# Shaping a nanobody against Alteribacillus thioredoxin

A tyrosine set in a helix, with leucines and lysines nearby, is the landmark of this site on thioredoxin, a small redox protein from Alteribacillus. The binder is a 120-residue nanobody.

Target sequence: MENETSILLFSKEENLYEEKPYYQALLHLNKQCGNEEMNIKIVSANNNDLVKYLGIKTFPSLYVMEGKNMQSVYEGEADSFNIETFLKKNIRCEKGKEMND

Starting nanobody: EVQLVESGGGLVQAGGSLRLSCAASGFTFSTIQTTWYRQAPGKEREWVAAIILGEDIKYADSVKGRFTISRDNSKNTVYLQMNSLKPEDTAVYYCNVFVDDPDDLAYDYWGQGTQVTVSS

Residues are numbered sequentially along each chain, without an antibody numbering scheme. All structures and effects here come from comparing computer predictions, and none is measured. Each candidate is judged against the parent, the best design so far.

## Leu53→Tyr

What does an aromatic ring do at position 53 in the binder's CDR2? Leu53→Tyr is expected to hurt. The model cannot place either the starting design or this candidate reliably on the target, so no contact explains the drop.

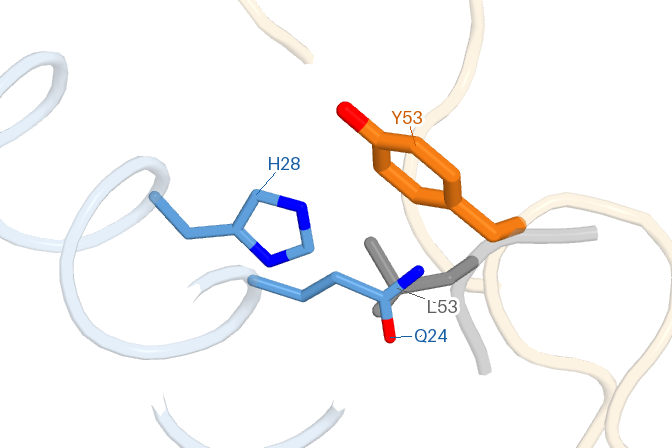
Leu53→Tyr near target Gln24 and His28, with the old binder overlaid on the new pose, the old side chain gray, the new one orange and target residues blue. Here and below, any dashes link polar atoms that lie close in one sampled model; the text goes by what most predictions agree on, which may be fewer bonds.

## Ile52→Glu

How does an acid fare next door in CDR2? Ile52→Glu ranks lower. It trades a hydrophobic side chain for a charge, but with both poses uncertain, the cause is unknown.

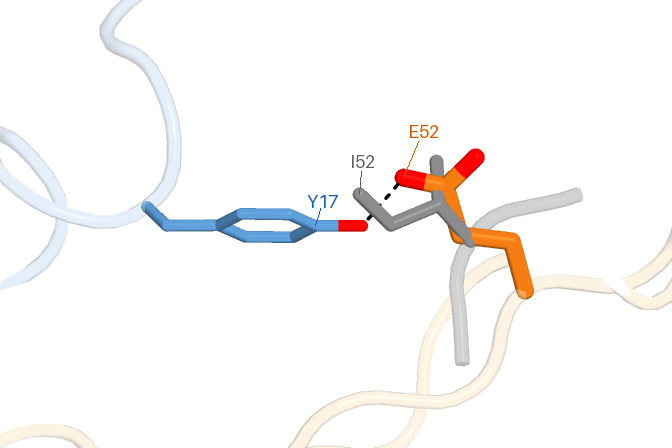
Ile52→Glu with target Tyr17, the old binder overlaid on the new pose.

## Asp100→Phe

What about the opposite kind of trade, in CDR3? Predicted binding is weaker with Asp100→Phe. A carboxylate gives way to a nonpolar ring, and the binder still has no dependable placement.

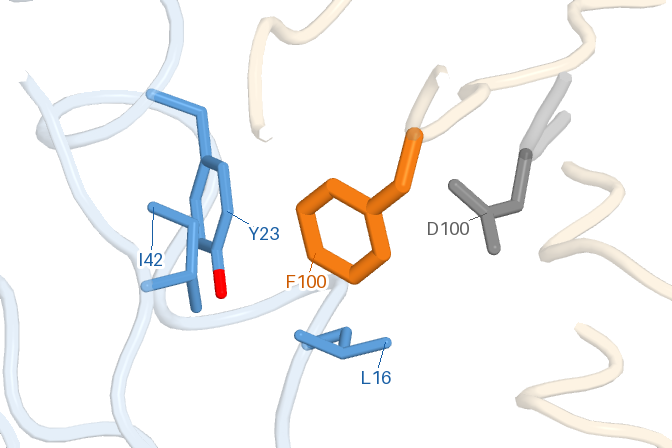
Asp100→Phe with target Leu16, Tyr23 and Ile42, the old binder overlaid on the new pose.

## Leu53→Val

Does a smaller hydrophobic residue suit CDR2 position 53? Leu53→Val is predicted to be damaging. Neither a larger nor a smaller side chain has improved on leucine, though the poses are too doubtful to say why.

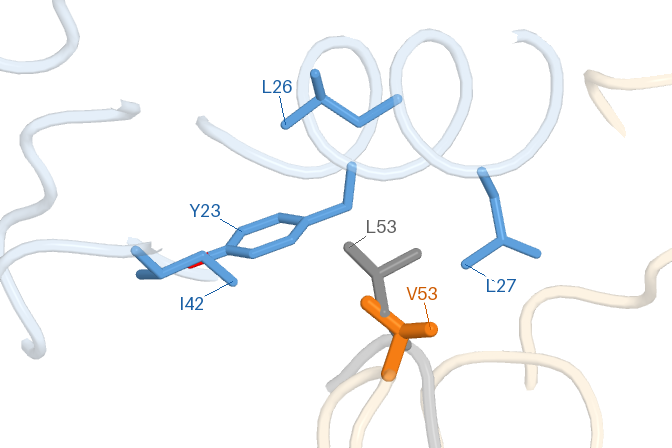
Leu53→Val with target Tyr23, Leu26, Leu27 and Ile42.

## Phe98→Tyr

What comes of adding a hydroxyl to this CDR3 ring? Phe98→Tyr ranks lower, again without a trustworthy pose to interpret. The starting design remains the parent.

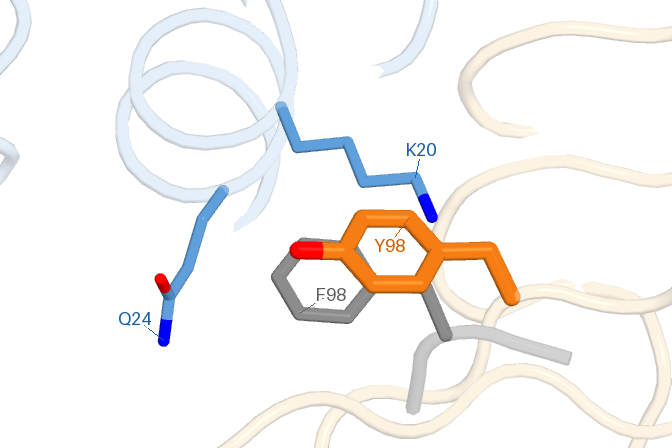
Phe98→Tyr with target Lys20 and Gln24.

## Ser30→Thr

Can one added methyl group in CDR1 matter? Ser30→Thr is predicted to boost binding, and this candidate becomes the parent. The binder now takes a well-defined position, with Thr30 against target Leu27. The methyl plausibly gives that leucine a nonpolar partner, although so small a contact may not explain the whole change.

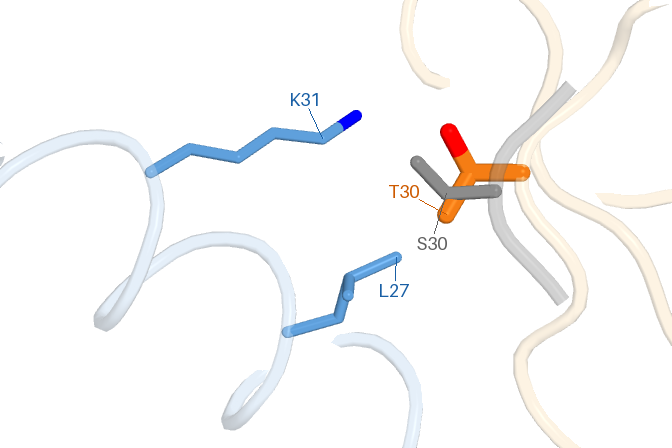
Ser30→Thr with target Leu27 and Lys31.

## Ile52→Pro, Leu53→Val and Leu105→Arg

What happens when CDR2 and CDR3 change together? With Ile52→Pro, Leu53→Val and Leu105→Arg, predicted binding is far weaker. In the parent, Ile52 rests against target Tyr23 and Ile42, Leu53 meets Leu26 and Leu27, and Leu105 only grazes Gln24. The candidate has no reliable pose. Shortening the CDR2 side chains could loosen their hydrophobic fit, and proline constrains the backbone, but no single replacement can be blamed.

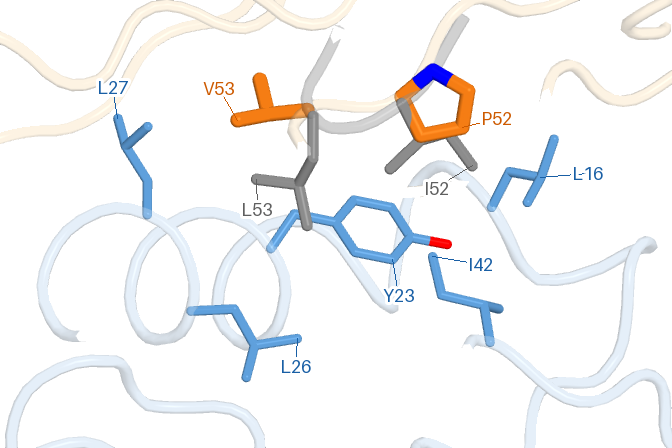
Ile52→Pro and Leu53→Val with target Tyr23, Leu26, Leu27 and Ile42, the candidate overlaid on the parent's pose.

## Gln33→Glu

How does an acid compare with an amide at CDR1 position 33? Gln33→Glu is expected to hurt badly. The parent's glutamine lies against target Lys20 and Tyr23, while the candidate cannot be placed with confidence. An acid beside a lysine looks reasonable, so these contacts alone do not explain the loss.

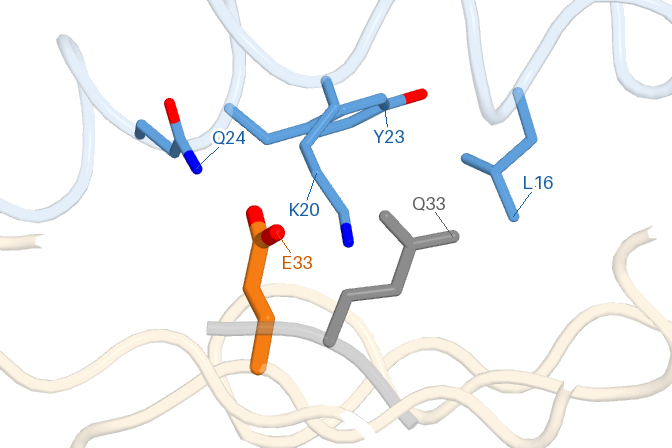
Gln33→Glu with target Leu16, Lys20, Tyr23 and Gln24.

## Asp56→Asn, Asp100→Glu and Asp108→Trp

What if these aspartates in CDR2 and CDR3 are replaced at once? The combination of Asp56→Asn, Asp100→Glu and Asp108→Trp ranks lower, and its pose is uncertain.

In the parent, Asp56 touches target Ile42. Asp100 hydrogen-bonds to Gln24 and His28, leans on Leu27 and His28, and forms a salt bridge with Lys31. Asp108 lies against Tyr17, hydrogen-bonds to it and pairs with Lys20. Lengthening the acid at 100 or removing the one at 108 could upset this polar network, but the effects cannot be separated.

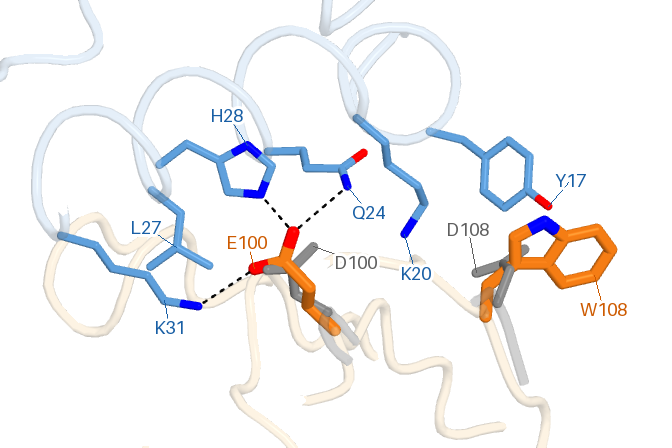
Asp100→Glu and Asp108→Trp with target Tyr17, Lys20, Gln24, Leu27, His28 and Lys31.

## Ile32→Arg

Is there room for a long, positive side chain at CDR1 position 32? Ile32→Arg is predicted to diminish binding sharply. Isoleucine nestles among target Tyr23, Gln24 and Leu27, and with arginine the defined pose disappears. A bulky charge probably fits poorly on this largely nonpolar patch.

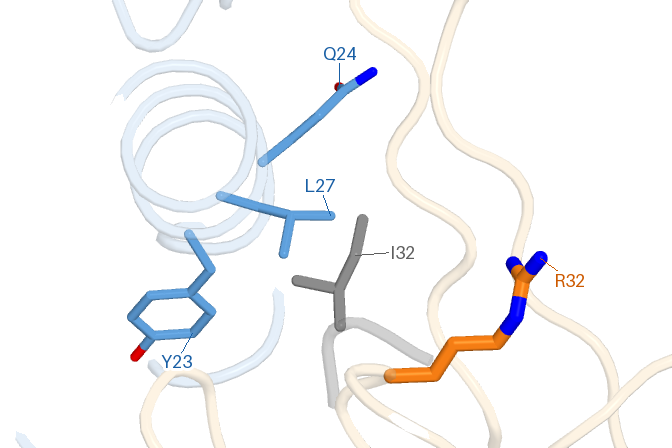
Ile32→Arg with target Tyr23, Gln24 and Leu27, the candidate overlaid on the parent's pose.

## Leu105→Asn

Does a CDR3 residue at the rim of the interface make a difference? Leu105→Asn is predicted to be advantageous and is carried forward. Both side chains merely brush target Gln24, but the binder's framework residue Trp110 gains contact with Tyr17. A polar residue may suit this edge or let the loop settle differently; its own contact offers little explanation.

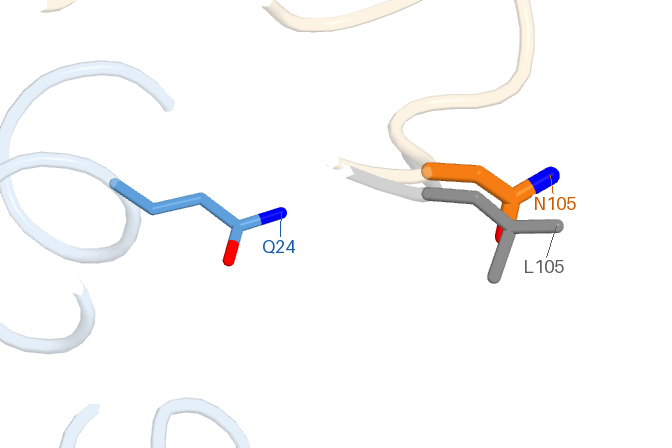
Leu105→Asn with target Gln24.

## Asp56→Ile

What does a hydrophobic residue do at CDR2 position 56? Asp56→Ile is predicted to be tolerated, ranking about level with the parent, which stays. Both residues touch target Ile42. Isoleucine looks the more natural partner, yet brings no clear gain by itself.

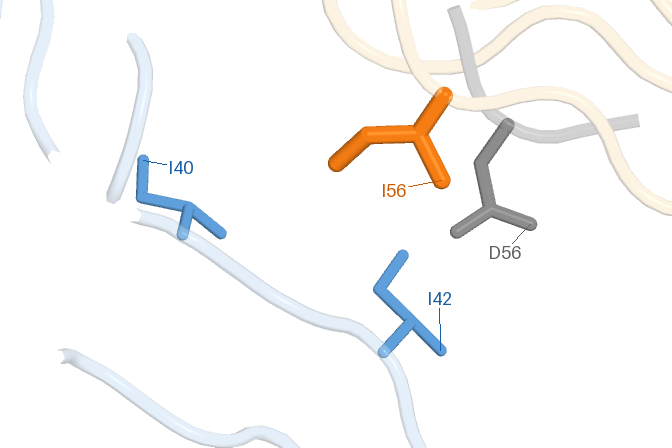
Asp56→Ile with target Ile40 and Ile42.

## Gln33→Glu with Asn105 in place

How does the CDR1 acid behave in the current parent? Gln33→Glu again ranks far lower. Glutamine's contacts with target Lys20 and Tyr23 give way to an unresolved placement, so Asn105 does not rescue this replacement.

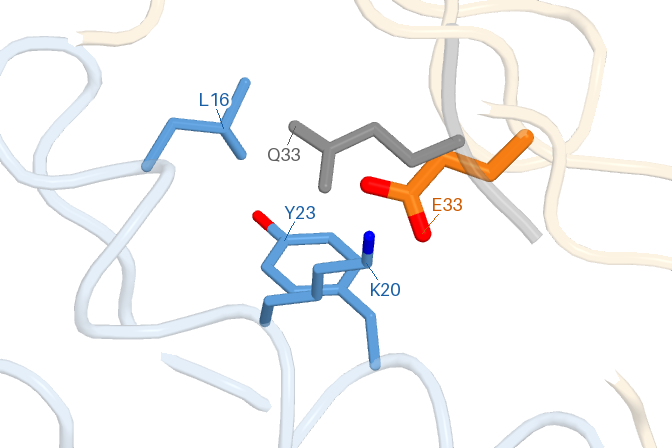
Gln33→Glu with target Leu16, Lys20 and Tyr23.

## Phe98→Leu

Can an aliphatic side chain stand in for the CDR3 ring? Phe98→Leu is predicted to be severely damaging. Phenylalanine lies against target Lys20 and Gln24, and leucine leaves the pose in doubt. A flat ring may cover the carbon stretches of those side chains better. Since tyrosine also ranked lower in the starting design, the preference seems specific to phenylalanine.

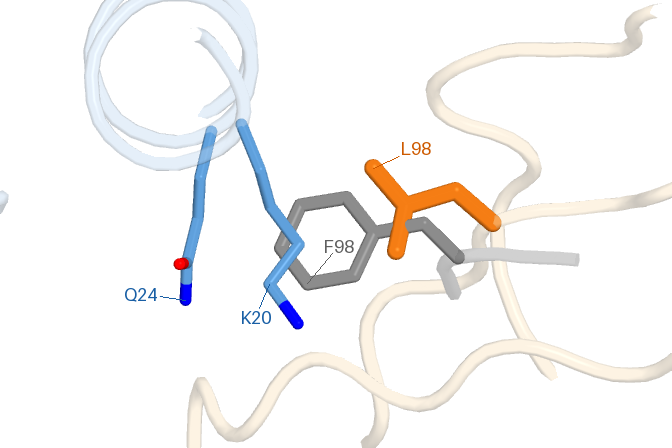
Phe98→Leu with target Lys20 and Gln24.

## Gln33→Glu, Glu55→Thr and Asp56→Ile

What happens when the CDR1 acid arrives as CDR2 gives up its acids? Together, Gln33→Glu, Glu55→Thr and Asp56→Ile are expected to help, and this candidate becomes the parent.

Glu33 keeps glutamine's contact with target Tyr23 and forms a salt bridge with Lys20, while the binder's Asp108 loses its own bridge to that lysine. Position 55 has no lasting target contact before or after, and Ile56 touches Ile42 as aspartate did. The binder's Ala106 also comes to rest on Gln24.

Glu33 alone ranked far lower and Ile56 alone was neutral, so the gain belongs to the combination. Perhaps this acid-rich binder accepts a new negative charge only when it sheds others, but Thr55 is never tested separately.

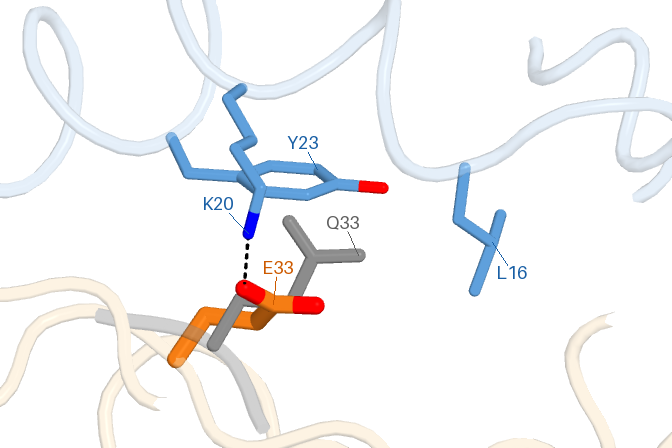
Gln33→Glu with target Leu16, Lys20 and Tyr23.

## Ile52→Val

What does trimming one carbon from CDR2 position 52 do? Predicted binding is weaker with Ile52→Val, so the parent stays. Valine still touches target Tyr23 and Ile42, and the binder's Lys58 gains contact with Ile42. The same partners need not mean the same fit: valine probably fills the space between them less completely.

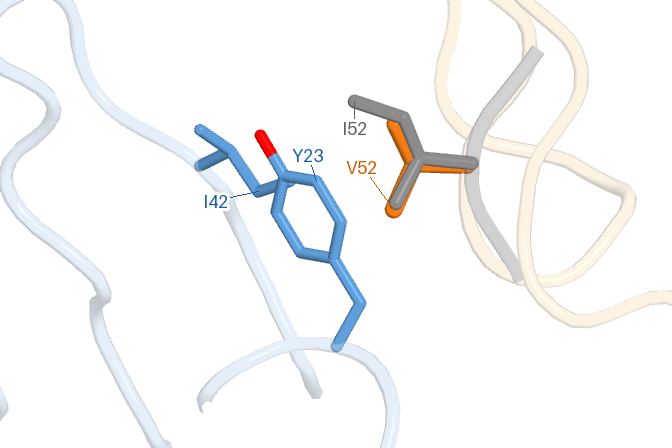
Ile52→Val with target Tyr23 and Ile42.

## The resulting design

The best design carries Ser30→Thr, Gln33→Glu, Glu55→Thr, Asp56→Ile and Leu105→Asn. It ranks far higher than the start, and its interface is predicted with confidence.

Final nanobody: EVQLVESGGGLVQAGGSLRLSCAASGFTFTTIETTWYRQAPGKEREWVAAIILGTIIKYADSVKGRFTISRDNSKNTVYLQMNSLKPEDTAVYYCNVFVDDPDDNAYDYWGQGTQVTVSS

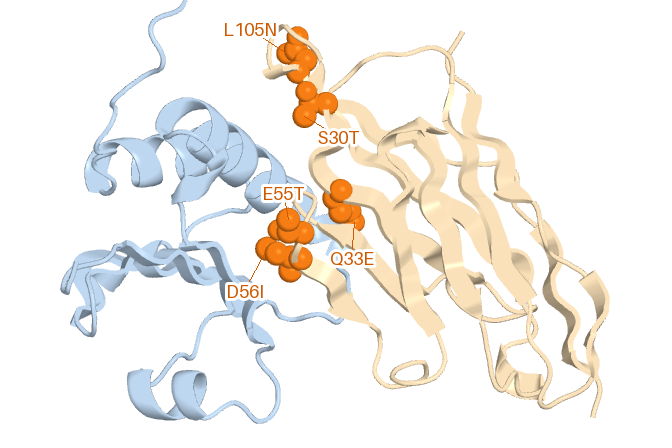
The whole final complex, with the target pale blue, the binder pale orange and side chains that differ from the start as orange spheres.

## What this target wants from a binder

The predictions favor close nonpolar cover for target Tyr23, Leu26, Leu27, Ile40 and Ile42. The binder supplies it with Thr30, Ile32, Ile52 and Leu53, while position 56 accepts either aspartate or isoleucine. The ring of Phe98 is preferred over target Lys20 and Gln24.

Around that core, the modelled interface uses acids against the target's lysines. Binder Asp100 and Asp104 pair with Lys31 and also engage Gln24 and His28. Binder Glu33 pairs with Lys20, which also takes a hydrogen bond from Asn96. Target Tyr17 meets Asp108 and Trp110. The binder's Trp47 lies against Glu13 and Leu16, and its Lys58 bridges to Glu13, though neither is varied here. At the rim, position 105 does better with asparagine than leucine.

The predictions argue against arginine at 32, glutamate or valine at 52, valine or tyrosine at 53, leucine or tyrosine at 98, and phenylalanine at 100. They favor glutamate at 33 only in the company of Thr55 and Ile56, so a promising salt bridge has to be judged within the whole design.